Student: An arginine on one helix of the target, a bacterial 2Fe-2S ferredoxin, sits between acidic side chains from separate helices of a 70-residue minibinder. I want to understand the site around it.

The target sequence is: MTIRLRGHHLLCMLTFVGEGYSPRFVANYARVIRRMRAGEPVLIVQGPDDICAPLLAGDAPHCHRDSVVERDRLALESAGTLLGRRLEAGSEVIVDGGMLNRLQRGFVSGELRPACSGCEWSGLCDKVAEAGFEGTRLMAGTGD

The starting binder is: SSSAEVNERMARLILARLQEKMPGLSAAALLRKTESILEDFNITEKTSEKQYQEYERLIFEEVVEELEAQ

Predicted starting complex, target first:
Amino acid sequence: MTIRLRGHHLLCMLTFVGEGYSPRFVANYARVIRRMRAGEPVLIVQGPDDICAPLLAGDAPHCHRDSVVERDRLALESAGTLLGRRLEAGSEVIVDGGMLNRLQRGFVSGELRPACSGCEWSGLCDKVAEAGFEGTRLMAGTGD
Amino acid sequence: SSSAEVNERMARLILARLQEKMPGLSAAALLRKTESILEDFNITEKTSEKQYQEYERLIFEEVVEELEAQ
């Protein structure tokens, strides 16, 4: 099993605290996060990913907009720099503690934030980062 | 009610339904899985009744799916 993840969700996952567009969206996101915490590999994809899935069932979704595609590109560039490797569609990663620590530091420094431009959740993400990513669901397994 | 009370109420409602659906599993196993999955959500006293009911259904379905995959 492999999680399909688009570029800007590599950043959004860092601040996921169980809030989102709808209960259905949140439940799906939480499921993806649980798979990720269990060590399931992530495949970087273009366009809609496993987190987008509930939005595709409804209306013409945000996930096909050009602005979101550009955010994906920016996120992969920034994360790649922080991780010391090229990230693109087709890249496979394991989200582990070392990777999370590097991405969190880049989030706090602002290096990852260009891809967050236009995100309606930006204020919540700021507060989560200021609190040291406390309560994020991706970090739940590391606090065990 | 507080967020802790809201989450305990939901866990109890889900557990009761799980016991009817999966009588071969212990109450402790059902509750453990329910609490584990519930931890991934932010359900509080500010959650609307409509959303609360939708979360209850979705979390119940997720618990059943994970237990059946074991």

Tutor: That is target Arg34, paired with binder Asp40 on helix 2 and Glu66 on helix 3. Every structure and binding effect here is computed, not measured.

Student: Binder Gln51 rests on target Pro23, and Glu66 has that salt bridge. After Gln51→Leu with Glu66→Met, does binding go down?

Tutor: Yes, predicted binding drops sharply, and no reliable pose emerges. Losing the salt bridge may matter, but the substitutions cannot be separated. The starting design stays as the reference, our best so far.

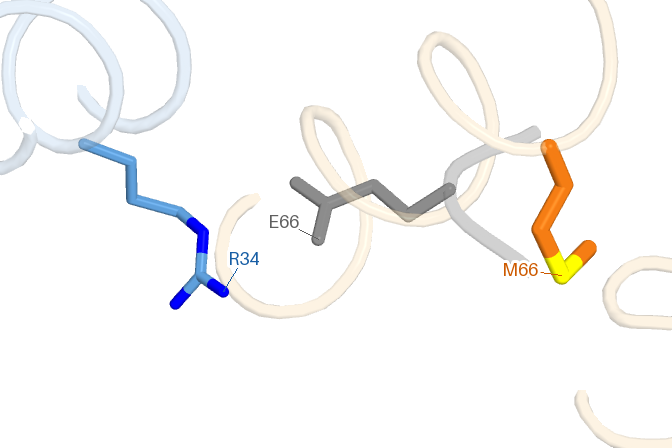
Glu66→Met near target Arg34, laid onto the reference pose, with the old side chain gray, the new one orange and target residues blue. These views use one predicted model apiece and draw its polar contacts as dashes; the description keeps to bonds found in a majority of the models.

Student: Binder Glu62, on helix 3, touches target Arg31 and pairs with its charge. Would Glu62→Asp bind better or worse?

Tutor: Better, by prediction, so it enters the reference. Asp62 forms salt bridges with both target Arg31 and Arg34, suggesting that the shorter acid sits well between them.

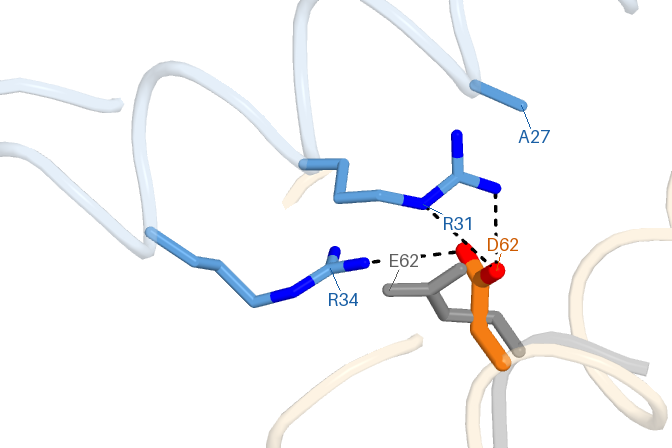
Glu62→Asp with target Ala27, Arg31 and Arg34.

Student: Gln51→Asp changes the helix 3 residue against target Pro23. Keep or toss?

Tutor: Keep; modelled binding improves, and Asp51 joins Asp62 in the reference. It still touches only Pro23, so its contacts don't explain the gain.

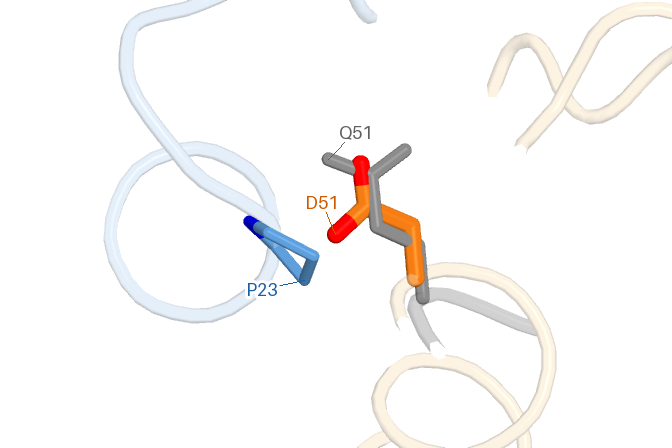
Gln51→Asp beside target Pro23.

Student: Phe41, in the binder's loop, lies on target Val26, Ala27 and Ala30, with a backbone hydrogen bond to Arg137. Binder Glu54 touches target Pro23 and pairs with Arg24. Is Phe41→Met with Glu54→Gln harmful or helpful?

Tutor: Harmful, the prediction suggests. Both retain their packing, and binder Asp40 now touches target Ala30, but the hydrogen bond and salt bridge disappear. Neither substitution can be blamed alone.

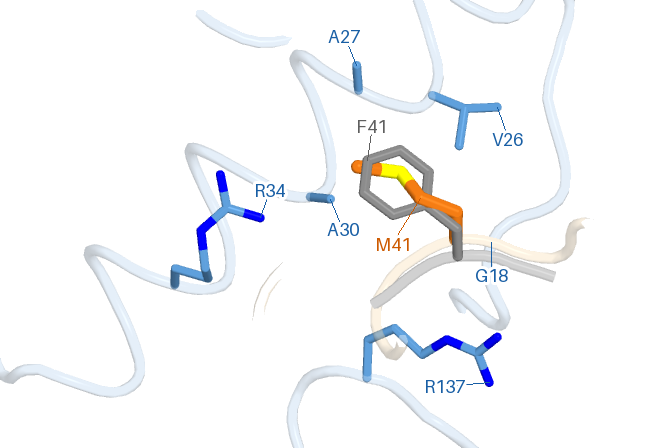
Phe41→Met with target Val26, Ala27, Ala30 and Arg137.

Student: Binder Asp40 pairs with target Arg34 and Arg37 and has a backbone hydrogen bond to Arg137. Might Asp40→Glu bind more poorly?

Tutor: Yes, much poorer binding is expected. Glu40 gains packing against target Ala30 and Arg137 but loses the Arg37 bridge, and both it and binder Phe41 lose their hydrogen bonds to Arg137. The longer acid probably unsettles the adjoining loop.

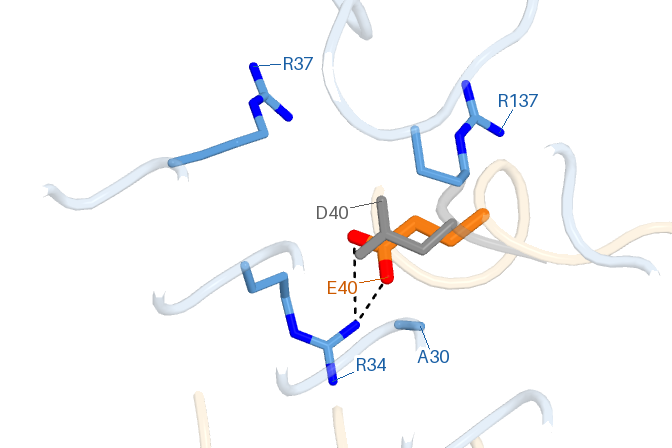
Asp40→Glu with target Ala30, Arg34, Arg37 and Arg137.

Student: Binder Leu58, on helix 3, nestles against target Pro23, Arg24 and Ala27. Which binds more strongly, Leu58→Thr or the reference?

Tutor: The reference, by a wide predicted margin. The mutant cannot be placed with confidence. Threonine is probably too short and polar to cover that patch.

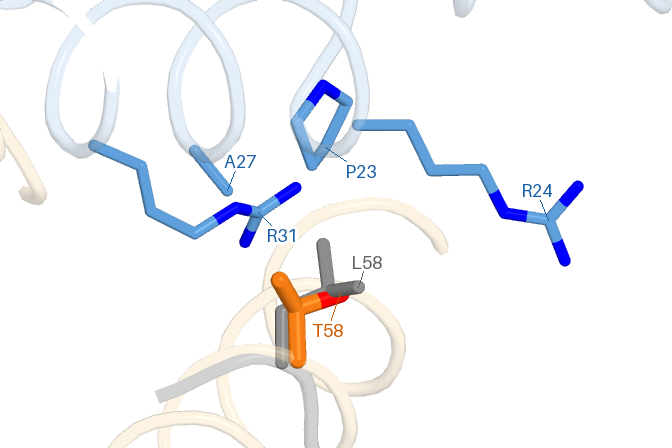
Leu58→Thr with target Pro23, Arg24 and Ala27.

Student: Glu54→Asp shortens the helix 3 acid that meets target Pro23 and Arg24. Does binding fall?

Tutor: No, it is predicted to stay level, and the reference stands. Asp54 keeps the Pro23 contact without the Arg24 salt bridge, so that bridge seems to contribute little.

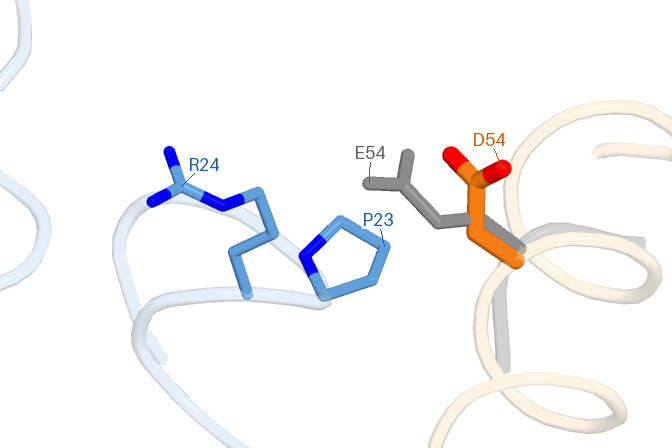
Glu54→Asp beside target Pro23 and Arg24.

Student: Binder Arg57 sits near the like charge of target Arg24, while Glu66 pairs with target Arg34. Would Arg57→Lys with Glu66→Trp bind better or worse?

Tutor: Far worse, as modelled. Neither new side chain holds a steady contact with the target. The lost salt bridge is a plausible cause, though it is not isolated here.

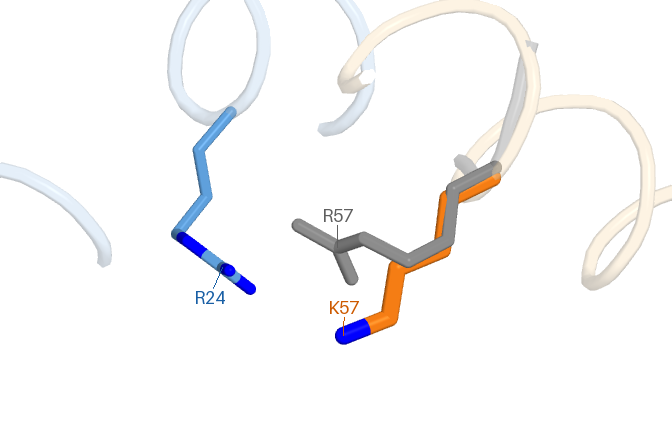
Arg57→Lys near target Arg24.

Student: Phe41→Trp enlarges the ring lying on target Val26, Ala27 and Ala30. Keep or toss?

Tutor: Toss; predicted binding worsens greatly, leaving no dependable pose. The double ring may be too bulky for this space.

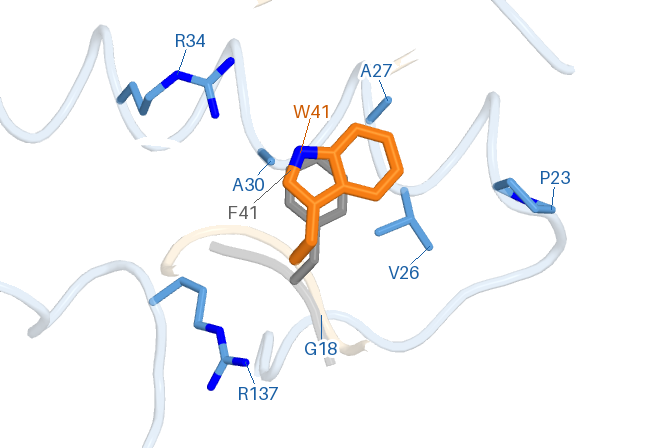
Phe41→Trp laid onto the reference pose, with target Val26, Ala27, Ala30 and Arg137.

Student: Binder Glu65, on helix 3, pairs with target Arg31 in the starting design but has no stable partner in the reference. Is Glu65→Asp harmful or helpful?

Tutor: Neither, by prediction, so Glu65 stays. Asp65 also finds no lasting partner, which probably explains the indifference.

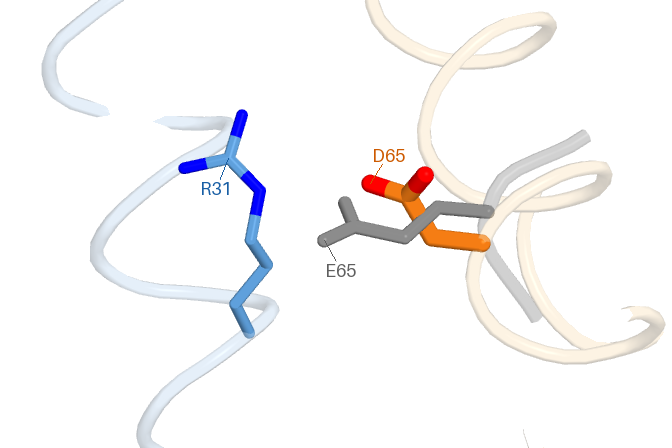
Glu65→Asp near target Arg31.

Student: Phe41→Ile replaces the ring on target Val26, Ala27 and Ala30, and Glu65→Ala removes that unpaired acid. Might this mutant bind more poorly?

Tutor: No, similar binding is expected, and the reference is unchanged. Ile41 touches only Val26, and binder positions 40 and 41 lose their hydrogen bonds to target Arg137. A new backbone hydrogen bond between binder Asn42 and target Gly18 may compensate.

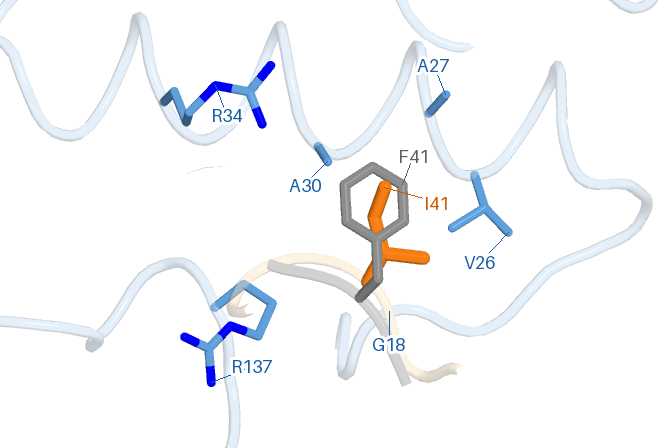
Phe41→Ile with target Gly18, Val26, Ala27, Ala30 and Arg137.

Student: Rank Phe41→His, on that same patch, against the reference. Which binds more strongly?

Tutor: Neither; their predictions look equivalent, so Phe41 remains. His41 packs only against target Ala27 but preserves the backbone bond to Arg137. A smaller ring seems tolerable.

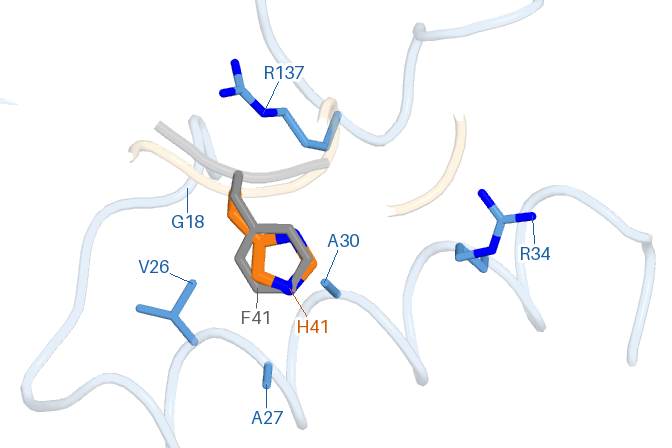
Phe41→His with target Val26, Ala27, Ala30 and Arg137.

Student: Asn42, in the binder's loop, lies against target Gly18 and Glu19 and hydrogen-bonds to the latter. Does binding go down after Asn42→Arg?

Tutor: Yes, steeply in the prediction, and the pose becomes uncertain. Arginine complements Glu19 in charge, but may be too long where these loops meet.

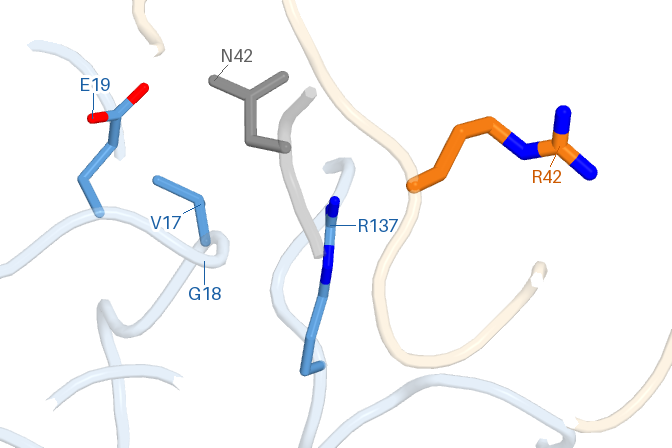
Asn42→Arg laid onto the reference pose, with target Val17, Gly18, Glu19 and Arg137.

Student: Asp40→Trp replaces the acid paired with target Arg34 and Arg37. Better or worse than the reference?

Tutor: Much worse, as computed. Trp40 spreads over target Ala30, Ile33, Arg34, Arg37 and Arg137, but the salt bridges go and binder Phe41 loses touch with Ala30. Its bulk may crowd that neighbour.

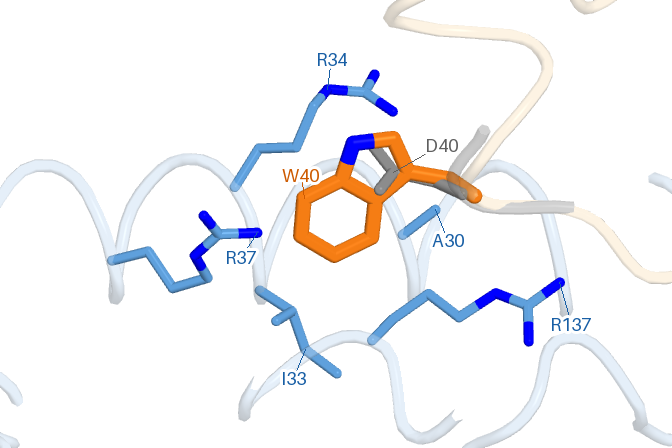
Asp40→Trp with target Ala30, Ile33, Arg34, Arg37 and Arg137.

Student: Leu58→Trp changes the side chain covering target Pro23, Arg24 and Ala27. Keep or toss?

Tutor: Toss; modelled binding is far weaker. Trp58 misses Pro23, and binder Asn42 comes away from target Gly18. Taken with the threonine mutant, this suggests a patch suited to leucine's size and shape.

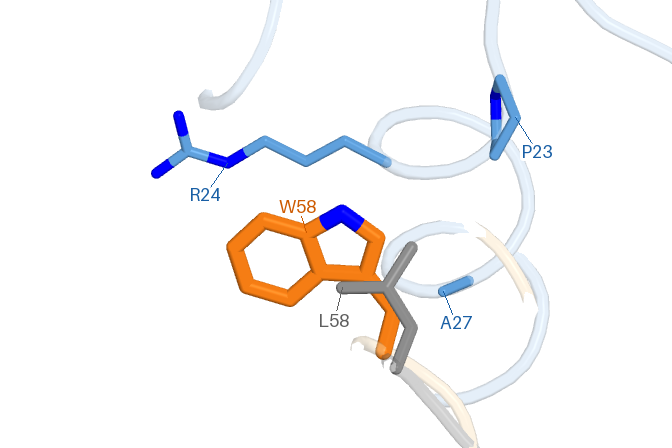
Leu58→Trp with target Pro23, Arg24 and Ala27.

Student: Binder Asp40 pairs with target Arg34 and Arg37, and binder Asp62 with target Arg31 and Arg34. Is Asp40→Met with Asp62→Tyr harmful or helpful?

Tutor: Helpful, the prediction says, and both enter the reference. Met40 lies against target Ala30, Ile33, Arg34 and Arg137, keeping the backbone bond. Tyr62 covers target Ala30, Arg31 and Arg34 and hydrogen-bonds to Arg34. That arginine also gains a backbone hydrogen bond with binder Ser36, though it loses binder Ile37 and sits near the positive Lys33. Packing around the arginines' hydrocarbon stems may outweigh the lost salt bridges, but the credit belongs to the pair.

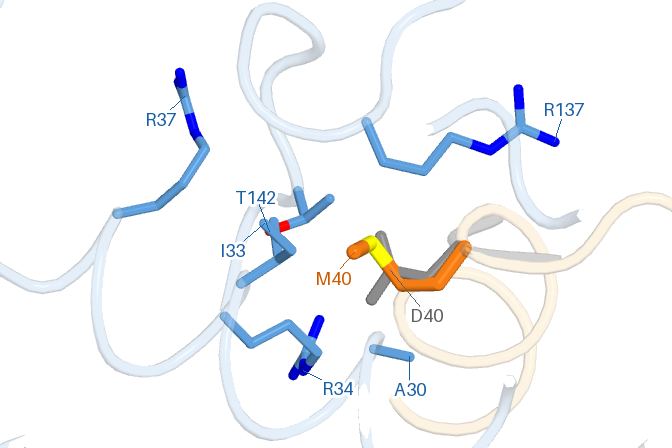
Asp40→Met with target Ala30, Ile33, Arg34 and Arg137.

Student: Binder Glu39 has a backbone hydrogen bond to target Arg137, next to Met40 on its Ala30 and Ile33 patch. Might Glu39→Ala with Met40→Asp bind more poorly?

Tutor: Yes, far poorer binding is expected. Ala39 keeps the backbone bond. Asp40 regains its salt bridges but lacks methionine's packing, and binder Glu66 loses target Arg34. Met40 may therefore matter alongside Tyr62, although Ala39 could share the blame.

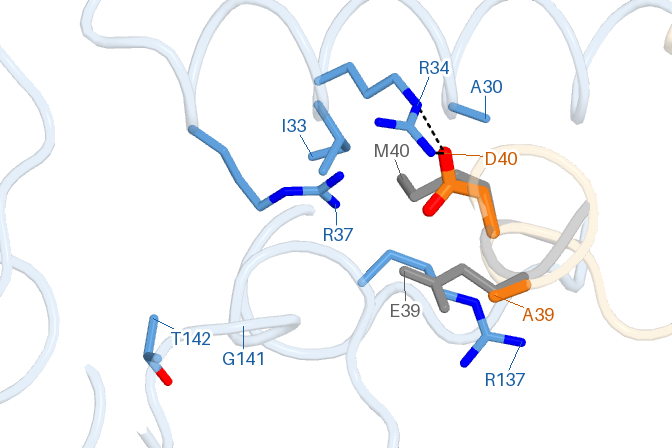
Met40→Asp and Glu39→Ala with target Ala30, Ile33, Arg34, Arg37 and Arg137.

Student: Binder Phe41 covers target Val26, Ala27 and Ala30, and Asn42 meets target Gly18 and Glu19. How does Phe41→Lys with Asn42→Gly rank against the reference?

Tutor: The reference is predicted to bind much more strongly, and the mutant has no trustworthy pose. A charge on a nonpolar patch and a floppier loop could each contribute.

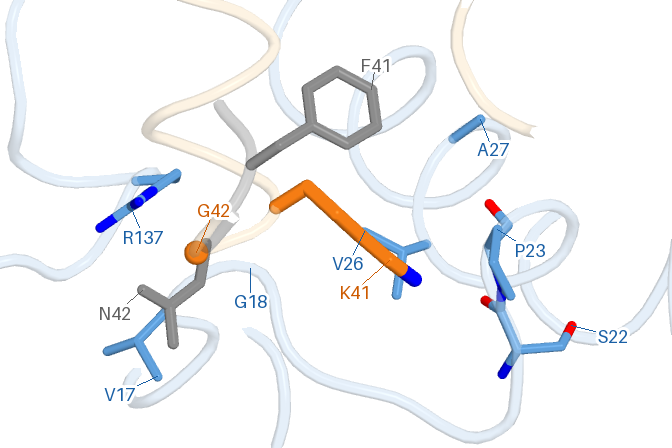
Phe41→Lys and Asn42→Gly laid onto the reference pose, with target Gly18, Val26, Ala27 and Arg137.

Student: Binder Asp51 touches target Pro23, while Arg57 now has no steady target partner. After Asp51→Tyr with Arg57→Glu, does binding fall?

Tutor: Yes, predicted binding falls a long way. Tyr51 still touches Pro23, and Glu57 finds no partner. Binder Tyr55 loses target Val26, while binder Asn42 and Tyr62 gain hydrogen bonds to the target backbone. These mixed shifts don't clearly explain the drop.

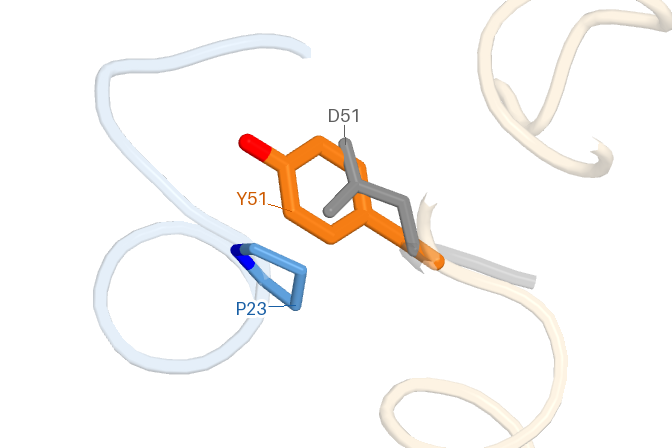
Asp51→Tyr beside target Pro23.

Student: Which design ranks best overall?

Tutor: The one carrying Asp40→Met, Gln51→Asp and Glu62→Tyr relative to the start. It is predicted to bind far better than the starting design, with a confidently modelled interface.

Its sequence is: SSSAEVNERMARLILARLQEKMPGLSAAALLRKTESILEMFNITEKTSEKDYQEYERLIFEYVVEELEAQ

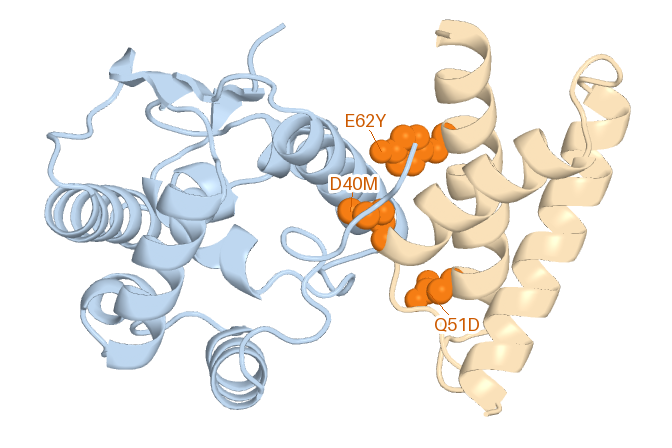
The whole final complex, with the target pale blue, the binder pale orange and side chains that differ from the start as orange spheres.

Student: So what does this target want from a binder?

Tutor: The predictions favor well-fitted packing along the target helix from Pro23 to Arg34. Around Ala30, Ile33 and Arg34, they prefer binder Met40 and Tyr62 together over a pair of aspartates, despite the nearby positive charges. At the Pro23 end, they favor Leu58 and a small acid at binder position 51, with Tyr55 packed alongside. In the binder's loop, they favor Asn42 against target Gly18 and Glu19, and phenylalanine or histidine at 41, with isoleucine tolerated in combination with Ala65. Binder Glu66 looks worth keeping opposite target Arg34, though that evidence comes only from paired substitutions. Binder positions 54 and 65 accept either acid.

They disfavor tryptophan at binder positions 40, 41 and 58, threonine at 58, arginine at 42 and glutamate at 40. On this surface, a matching charge or a larger side chain appears to help only when its shape fits too.